Researcher: A phenylalanine stands out at this site, with side chains from two binder helices gathered around it. The target is a phosphopantetheine-binding protein from Actinomycetes, possibly just one domain of it, and the binder is a 94-residue minibinder.

Target sequence: MCSGNSTPAAELRRSRRTLLKTERTVMISDSVRAIWCRELQRDDISIDEDFFALGGQSVIMVRIQGAFMEELGVEVPMDQLFLNPTVASISAYIESLGAVTQ

Starting binder: SKEVEEAYKEALEEAKKKYASGKISEEAFTALMLSLQVALWLFRIAQQRPSEETEAQRRLIIRRMIPFFKKAKAQASPQDQPIYQGMIELLEAQ

Here is the predicted structure of the unmutated complex.
């Protein structure tokens, strides 16, 4: 149940620009959640759940970091994982990096 | 500084030897690697770009790492516990 977190984006009836921004935000968040679910071996992770409360360990943190690079093309420093310990917060960090790479 | 970087590199090589010889677990070795990487990165940032914001981030990271490693130490084998204790002491001294 780690998917299915993107319903609000589909309900927007705004300009095309707003829809495209929302779809990118949902895509990153969905990808991050999928990585966390896989590496933590969990079926349902809400975007506000803390990695450390979910039983995260150092080996799992390294695997998640590697998955961000391999699957999203983003180098996420280990300190940022401690600063941004939820799906929502690390997704926002990754989004901030993507705004620079056009 | 260069002295700090060499100290971290020496600690890493020692840990690598201990892991290769089976004296510490993969989990403890990875935790040490992660801790040293974060500490080195935070040290470099503090020297190159000091600010109220980066200092607040450093404190928050340390405040989150300490309980993370304390919980890991409580669950660790006796062979691994000194690794976690050393990391906790280093973080608490900062």
């Amino acid at each position: 149940m780690c998917s299915g977190n993107s319903t609000p984006a589909a309900e927007l009836r705004r300009s095309r620009r707003t829809l495209l921004k929302t779809e990118r935000t949902v895509m990153i968040s969905d990808s991050v959640r999928a990585i966390w679910c896989r590496e933590l071996q969990r079926d349902d992770i809400s975007i506000d759940e803390d990695f450390f409360a979910l039983g995260g360990q150092s080996v799992i943190m390294v695997r998640i970091q590697g998955a961000f690079m391999e699957e999203l093309g983003v180098e996420v420093p280990m300190d940022q994982l401690f600063l941004n310990p939820t799906v929502a917060s690390i997704s926002a960090y990754i989004e901030s990096l993507g705004a620079v790479t056009q | 500084s260069k002295e700090v970087e060499e100290a971290y590199k020496e600690a890493l090589e020692e840990a690598k030897k201990k892991y290769a010889s089976g004296k510490i677990s993969e989990e403890a070795f990875t935790a040490l690697m992660l801790s040293l990487q974060v500490a080195l990165w935070l040290f470099r940032i503090a020297q190159q770009r000091p600010s109220e914001e980066t200092e607040a981030q450093r404190r928050l990271i340390i405040r989150r790492m300490i309980p993370f490693f304390k919980k890991a130490k409580a669950q660790a084998s006796p062979q691994d516990q000194p690794i976690y204790q050393g990391m906790i002491e280093l973080l608490e001294a900062q």

How does the binder sit?

Modeller: Its second and third helices cover that phenylalanine, the target's F82, and reach across to the target's S58, V59 and V62. Every structure and binding change here is a computed prediction, not an observation. Each step is compared with the parent sequence, the best design up to that point.

Researcher: The first step is Q57I/F68I, in the binder's third helix. Its Q57 touches the target's L83, and F68 lies against the target's F52, Q57, M61 and F82. What happens?

Modeller: It ranks far worse, and no reliable complex emerges. Isoleucine may be a poor stand-in for a broad ring among aromatic neighbours, but either replacement could be responsible.

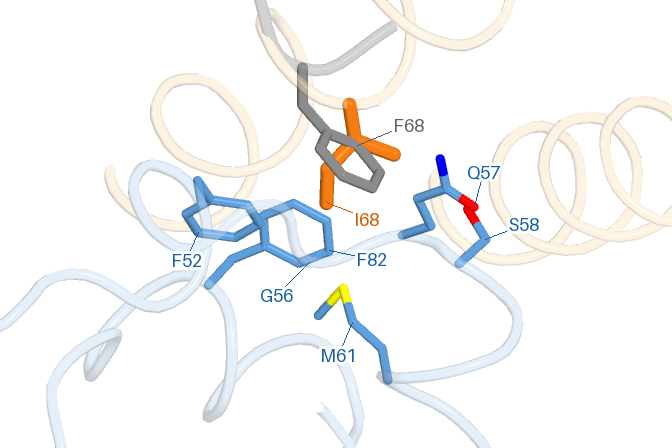
F68I overlaid on the parent's pose near target F52, Q57, M61 and F82, with the old side chain gray, the new one orange and target residues blue. Here and below, any dashes link polar atoms that lie close in one sampled model; the text follows the consensus of the predictions, so the two can differ.

Researcher: What about T30Y/Q57I? T30, in the second helix, rests on the target's S58, V59 and V62, while the binder's Q57 meets L83.

Modeller: That is expected to hurt badly, and the binder's placement is uncertain. Tyrosine may be too large for the threonine's space, though Q57I, shared with the previous step, could explain both results.

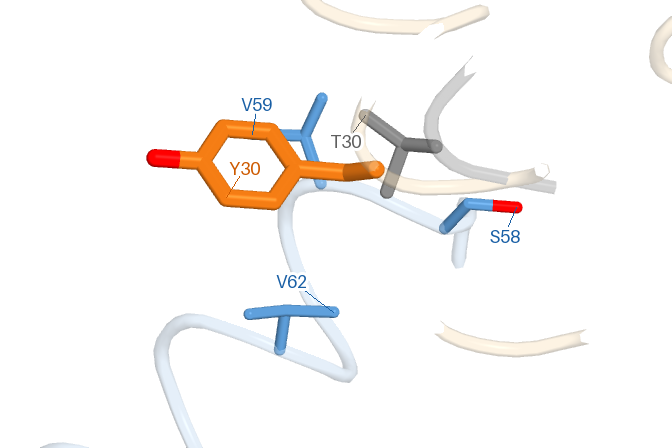
T30Y beside target S58, V59 and V62.

Researcher: L34W/W41Y changes the second helix. L34 contacts the target's S58, M61, M78 and F82, and W41 leans on its D79.

Modeller: The pair is predicted to weaken binding sharply, with no dependable arrangement to inspect. Crowding from a tryptophan in the middle of the interface is plausible, but this step cannot separate the replacements.

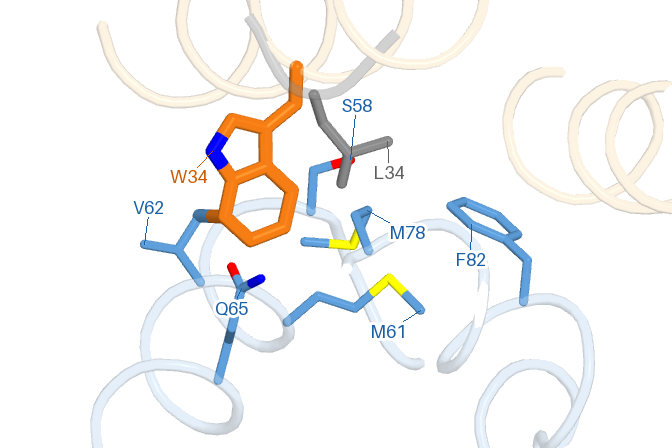
L34W among target S58, M61, M78 and F82.

Researcher: And A31L/R64F? A31 only grazes the target's S58. R64, in the third helix, hydrogen-bonds to the backbone of the target's F82 and L83 and lies against F82 and P85.

Modeller: This ranks much worse and yields no convincing complex. A phenylalanine side chain cannot donate those hydrogen bonds, and leucine may also need more room than the alanine leaves.

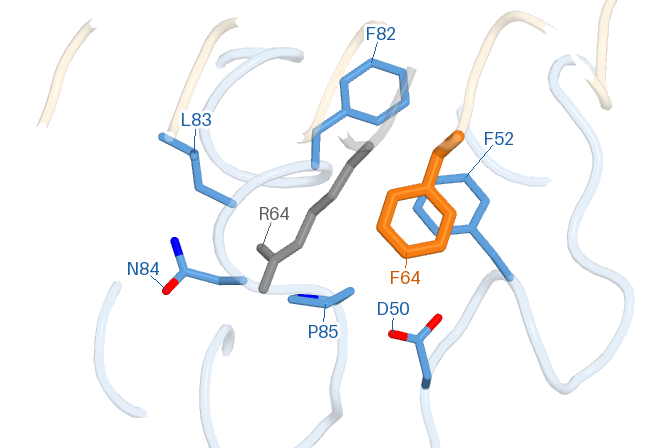
R64F near target F82, L83 and P85.

Researcher: In T30V/K71R, the threonine again starts on the target's S58, V59 and V62, and K71, in the third helix, just brushes its F52.

Modeller: It ranks about the same, so the parent sequence stays. V30 keeps the same neighbours and R71 remains marginal. Valine resembles threonine in shape, suggesting that size matters more here than the hydroxyl.

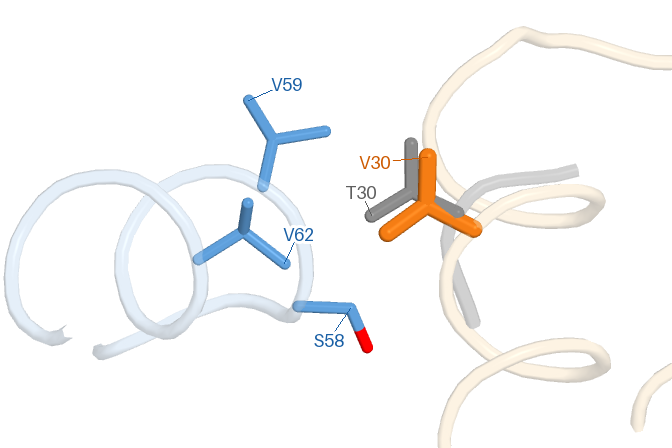
T30V against target S58, V59 and V62.

Researcher: How does I61R/F68Y fare? I61, in the third helix, sits on the target's F82 and L83, and F68 on the patch around F52 and M61.

Modeller: Far worse in rank, with no trustworthy placement. Both replacements bring polar groups onto largely nonpolar surface, where burying a charge or an unpaired hydroxyl would be costly.

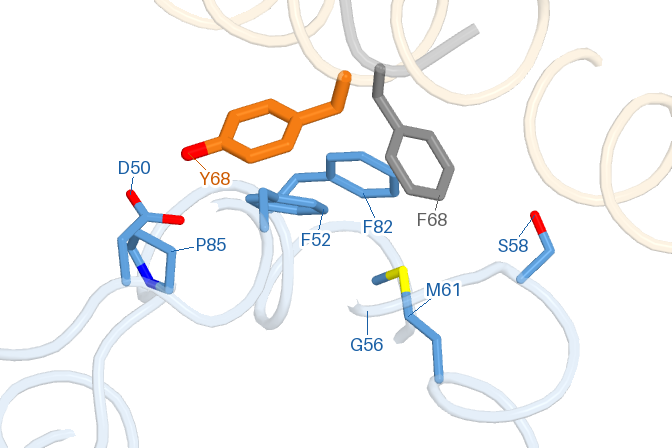
F68Y overlaid on the parent's pose near target F52, M61 and F82.

Researcher: Next is E26A/V38R, both in the second helix. E26 touches the target's V59, and V38 its M78 and D79.

Modeller: Binding is predicted to weaken greatly, and the complex is unresolved. Arginine could in principle pair with D79, but may not fit where valine does. Alanine also has less reach toward V59.

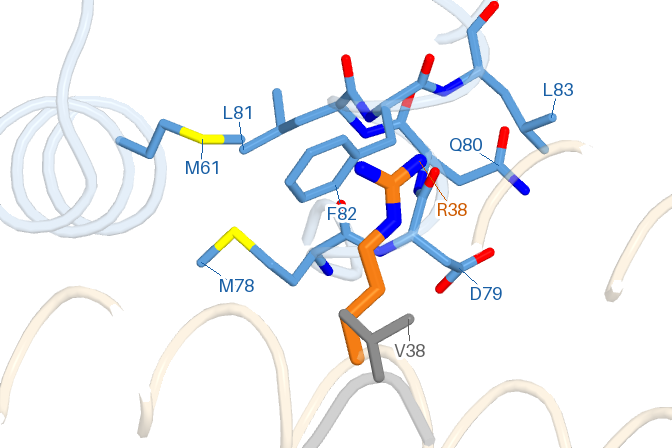
V38R overlaid on the parent's pose near target M78 and D79.

Researcher: What of K23E/W41Y? K23 is in a binder loop with no lasting target contact, and W41 rests on the target's D79.

Modeller: It ranks better, and both replacements enter the parent sequence. Y41 still lies on D79 and E23 makes no steady contact, so the contacts do not explain the gain. Since tyrosine is acceptable here, L34W becomes the likelier cause of the earlier L34W/W41Y loss.

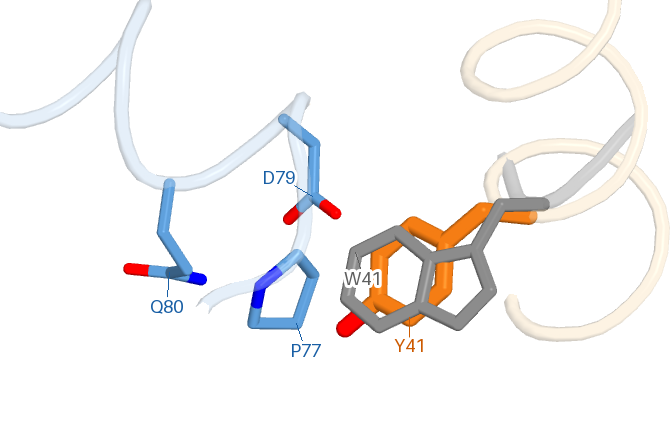
W41Y beside target P77, D79 and Q80.

Researcher: Then E26R/F68M, where E26 meets the target's V59 and F68 the patch around its F52 and F82?

Modeller: That is expected to hurt severely, and the binder finds no clear position. Methionine is nonpolar but lacks a rigid, flat face. The charge reversal at 26 could contribute too.

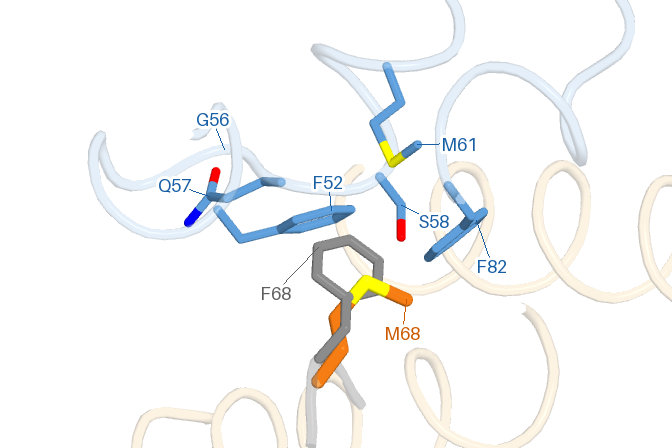
F68M overlaid on the parent's pose near target F52, Q57, M61 and F82.

Researcher: Consider E26M/I61V. E26 is on the target's V59, and I61 now touches its D79 as well as F82 and L83.

Modeller: The variant ranks far worse. M26 hardly reaches V59, while V61 keeps the same partners. Losing the glutamate or loosening the fit by a methyl group might matter, but such modest contact changes leave the size of the drop unexplained.

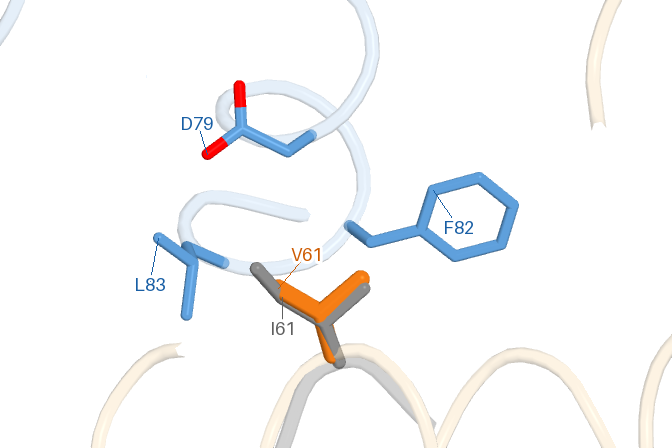
I61V next to target D79, F82 and L83.

Researcher: T54E/A74S alters two third-helix residues, neither in steady contact with the target. What is the prediction?

Modeller: It is expected to help, and both are carried forward. Neither new side chain engages the target, so any effect is presumably indirect, perhaps through the binder's own helix or its surface charge.

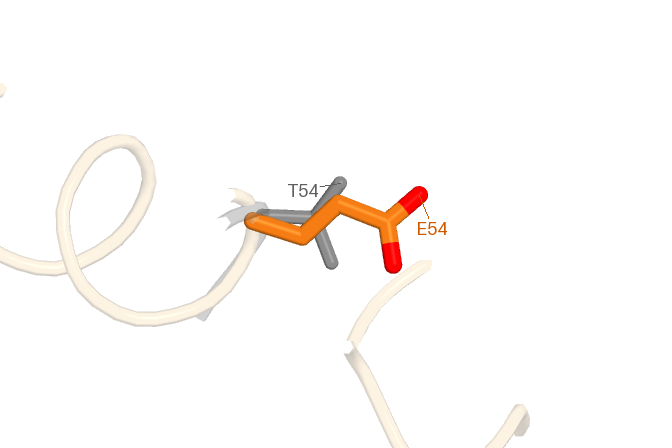
T54E, with no target residue close enough to be drawn.

Researcher: Now M65F/F68H, in the third helix. M65 lies on the target's F82, and F68 currently on its F52, Q57 and F82.

Modeller: A large weakening of binding is predicted, with no reliable structure for the pair. Histidine keeps a ring but is smaller and more polar, and a rigid phenylalanine at 65 may crowd F82.

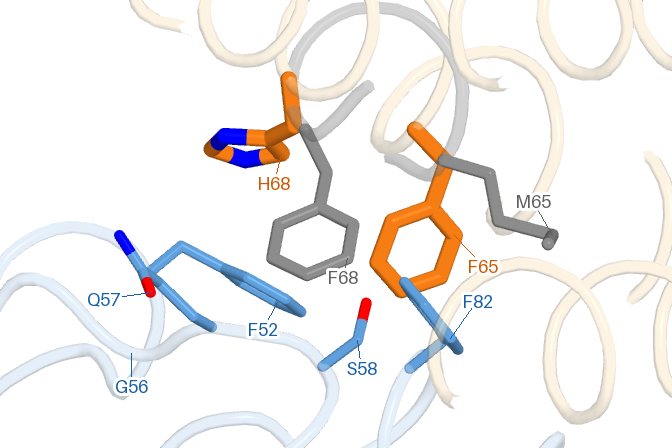
F68H and M65F overlaid on the parent's pose near target F52, Q57 and F82.

Researcher: And L34M/R64Y? L34 contacts the target's S58, M61, M78 and F82, while R64 bonds to the backbone of F82 and L83.

Modeller: It ranks much worse, and the docking is uncertain. Methionine is a fairly mild substitute for leucine, so I suspect the loss of arginine's reach and hydrogen bonds, though neither replacement is isolated.

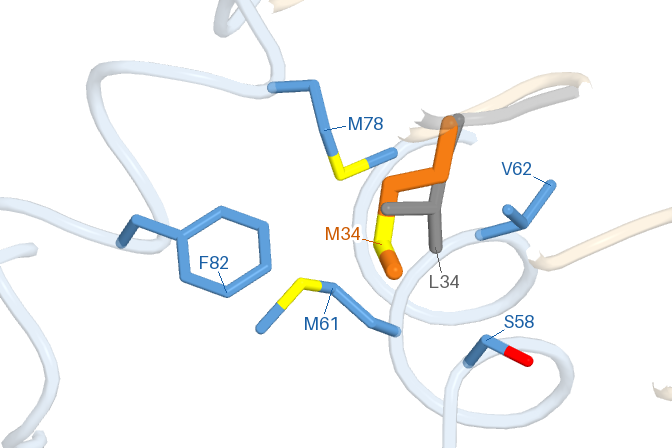
L34M among target S58, M61, M78 and F82.

Researcher: L34S/F69E takes that same leucine, along with F69 in the third helix, which only skims the target's S58.

Modeller: This is expected to hurt a great deal. S34 barely reaches the target's V62 and M78, and E69 stays marginal at S58. The binder's E26 loses V59, and its E27 loses both the target's Q57 and a hydrogen bond to the S58 backbone. Removing two nonpolar side chains probably loosens the interface, and perhaps the binder's core.

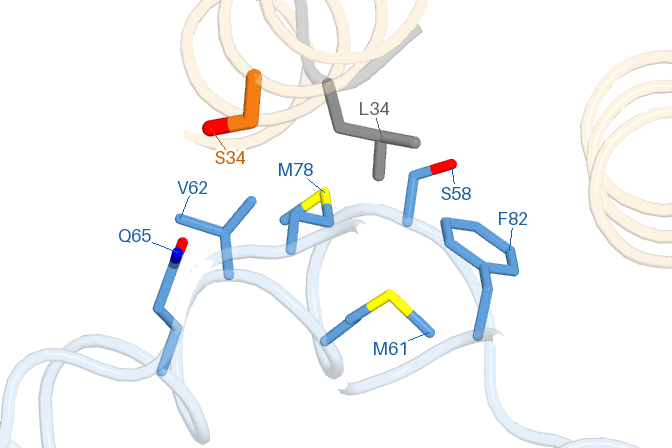
L34S near target S58, V62, M78 and F82.

Researcher: What about K9H/D80Y? These are in the binder's first and fourth helices, and neither has a steady target contact.

Modeller: It ranks better and becomes the parent sequence. H9 and Y80 make no steady contact either, yet the interface shifts. The binder's E26 gains a salt bridge with the target's R63, and F29 and M33 settle on V62, while E27 gives up the target's Q57 and its hydrogen bonds to S58. That shift may underlie the gain, but how the replacements produce it is unclear.

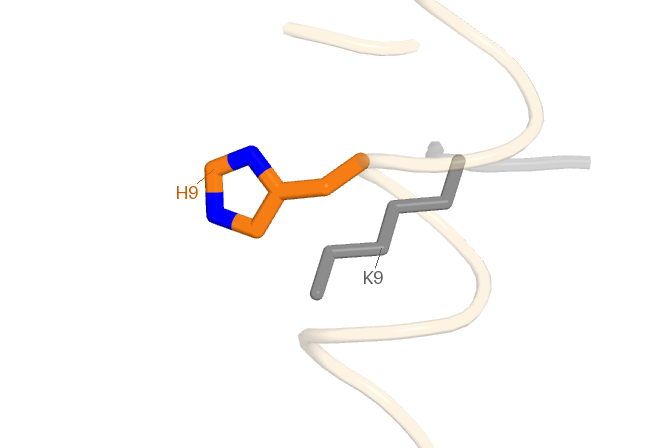
K9H, with the old binder overlaid on the new pose and no target residue close enough to be drawn.

Researcher: And Y41K/F68L? Y41 rests on the target's D79, and F68 on its F52, Q57, S58, M61 and F82.

Modeller: Binding is predicted to weaken markedly. K41 forms a salt bridge with D79 and L68 keeps its neighbours except S58, but the binder's F69 loses the target's M78. An exposed salt bridge may be worth less than the two aromatic rings removed.

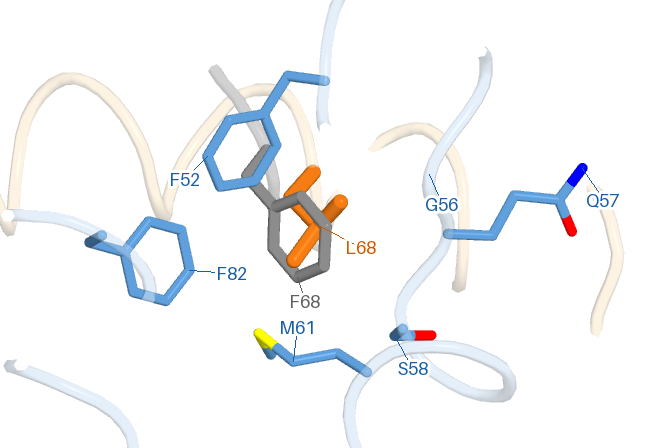
F68L among target F52, Q57, M61 and F82.

Researcher: Which design comes out best overall?

Modeller: The one carrying K9H/K23E/W41Y/T54E/A74S/D80Y. It ranks far better than the start, and its interface is predicted with confidence. Of those replacements, only W41Y steadily touches the target.

Final binder: SKEVEEAYHEALEEAKKKYASGEISEEAFTALMLSLQVALYLFRIAQQRPSEEEEAQRRLIIRRMIPFFKKAKSQASPQYQPIYQGMIELLEAQ

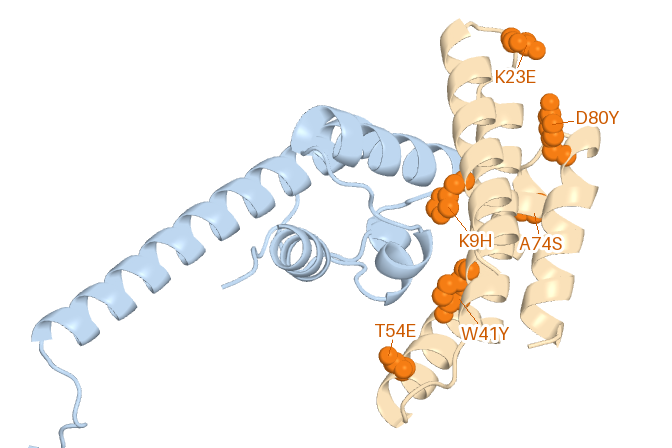
The whole final complex, with the target pale blue, the binder pale orange and side chains that differ from the start as orange spheres.

Researcher: So what does this target want from a binder?

Modeller: The predictions favor a close, mostly nonpolar fit, with the caveat that every replacement comes paired with another. On the binder's third helix, they favor phenylalanine at 68 against the target's F52, M61 and F82, since every variant replacing it ranks far worse. Nearby, I61 and the binder's Q57 cover L83, M65 lies on F82, and R64 hydrogen-bonds to the F82 backbone.

On the second helix, they favor small threonine or valine at 30 and leucine at 34, with F29 and M33 joining them around the target's V62. The binder's V38 and F69 meet M78. Polar contacts complete the site: E26 pairs with the target's R63, Q37 hydrogen-bonds to Q65 and the M78 backbone, and aromatic Y41 rests on D79.

The predictions argue against bulky rings at binder positions 30 and 34, shrinking L34, arginine at 38 or 61, and giving up E26, R64 or F68. They favor preserving those contacts while exploring the rim and the positions away from the interface.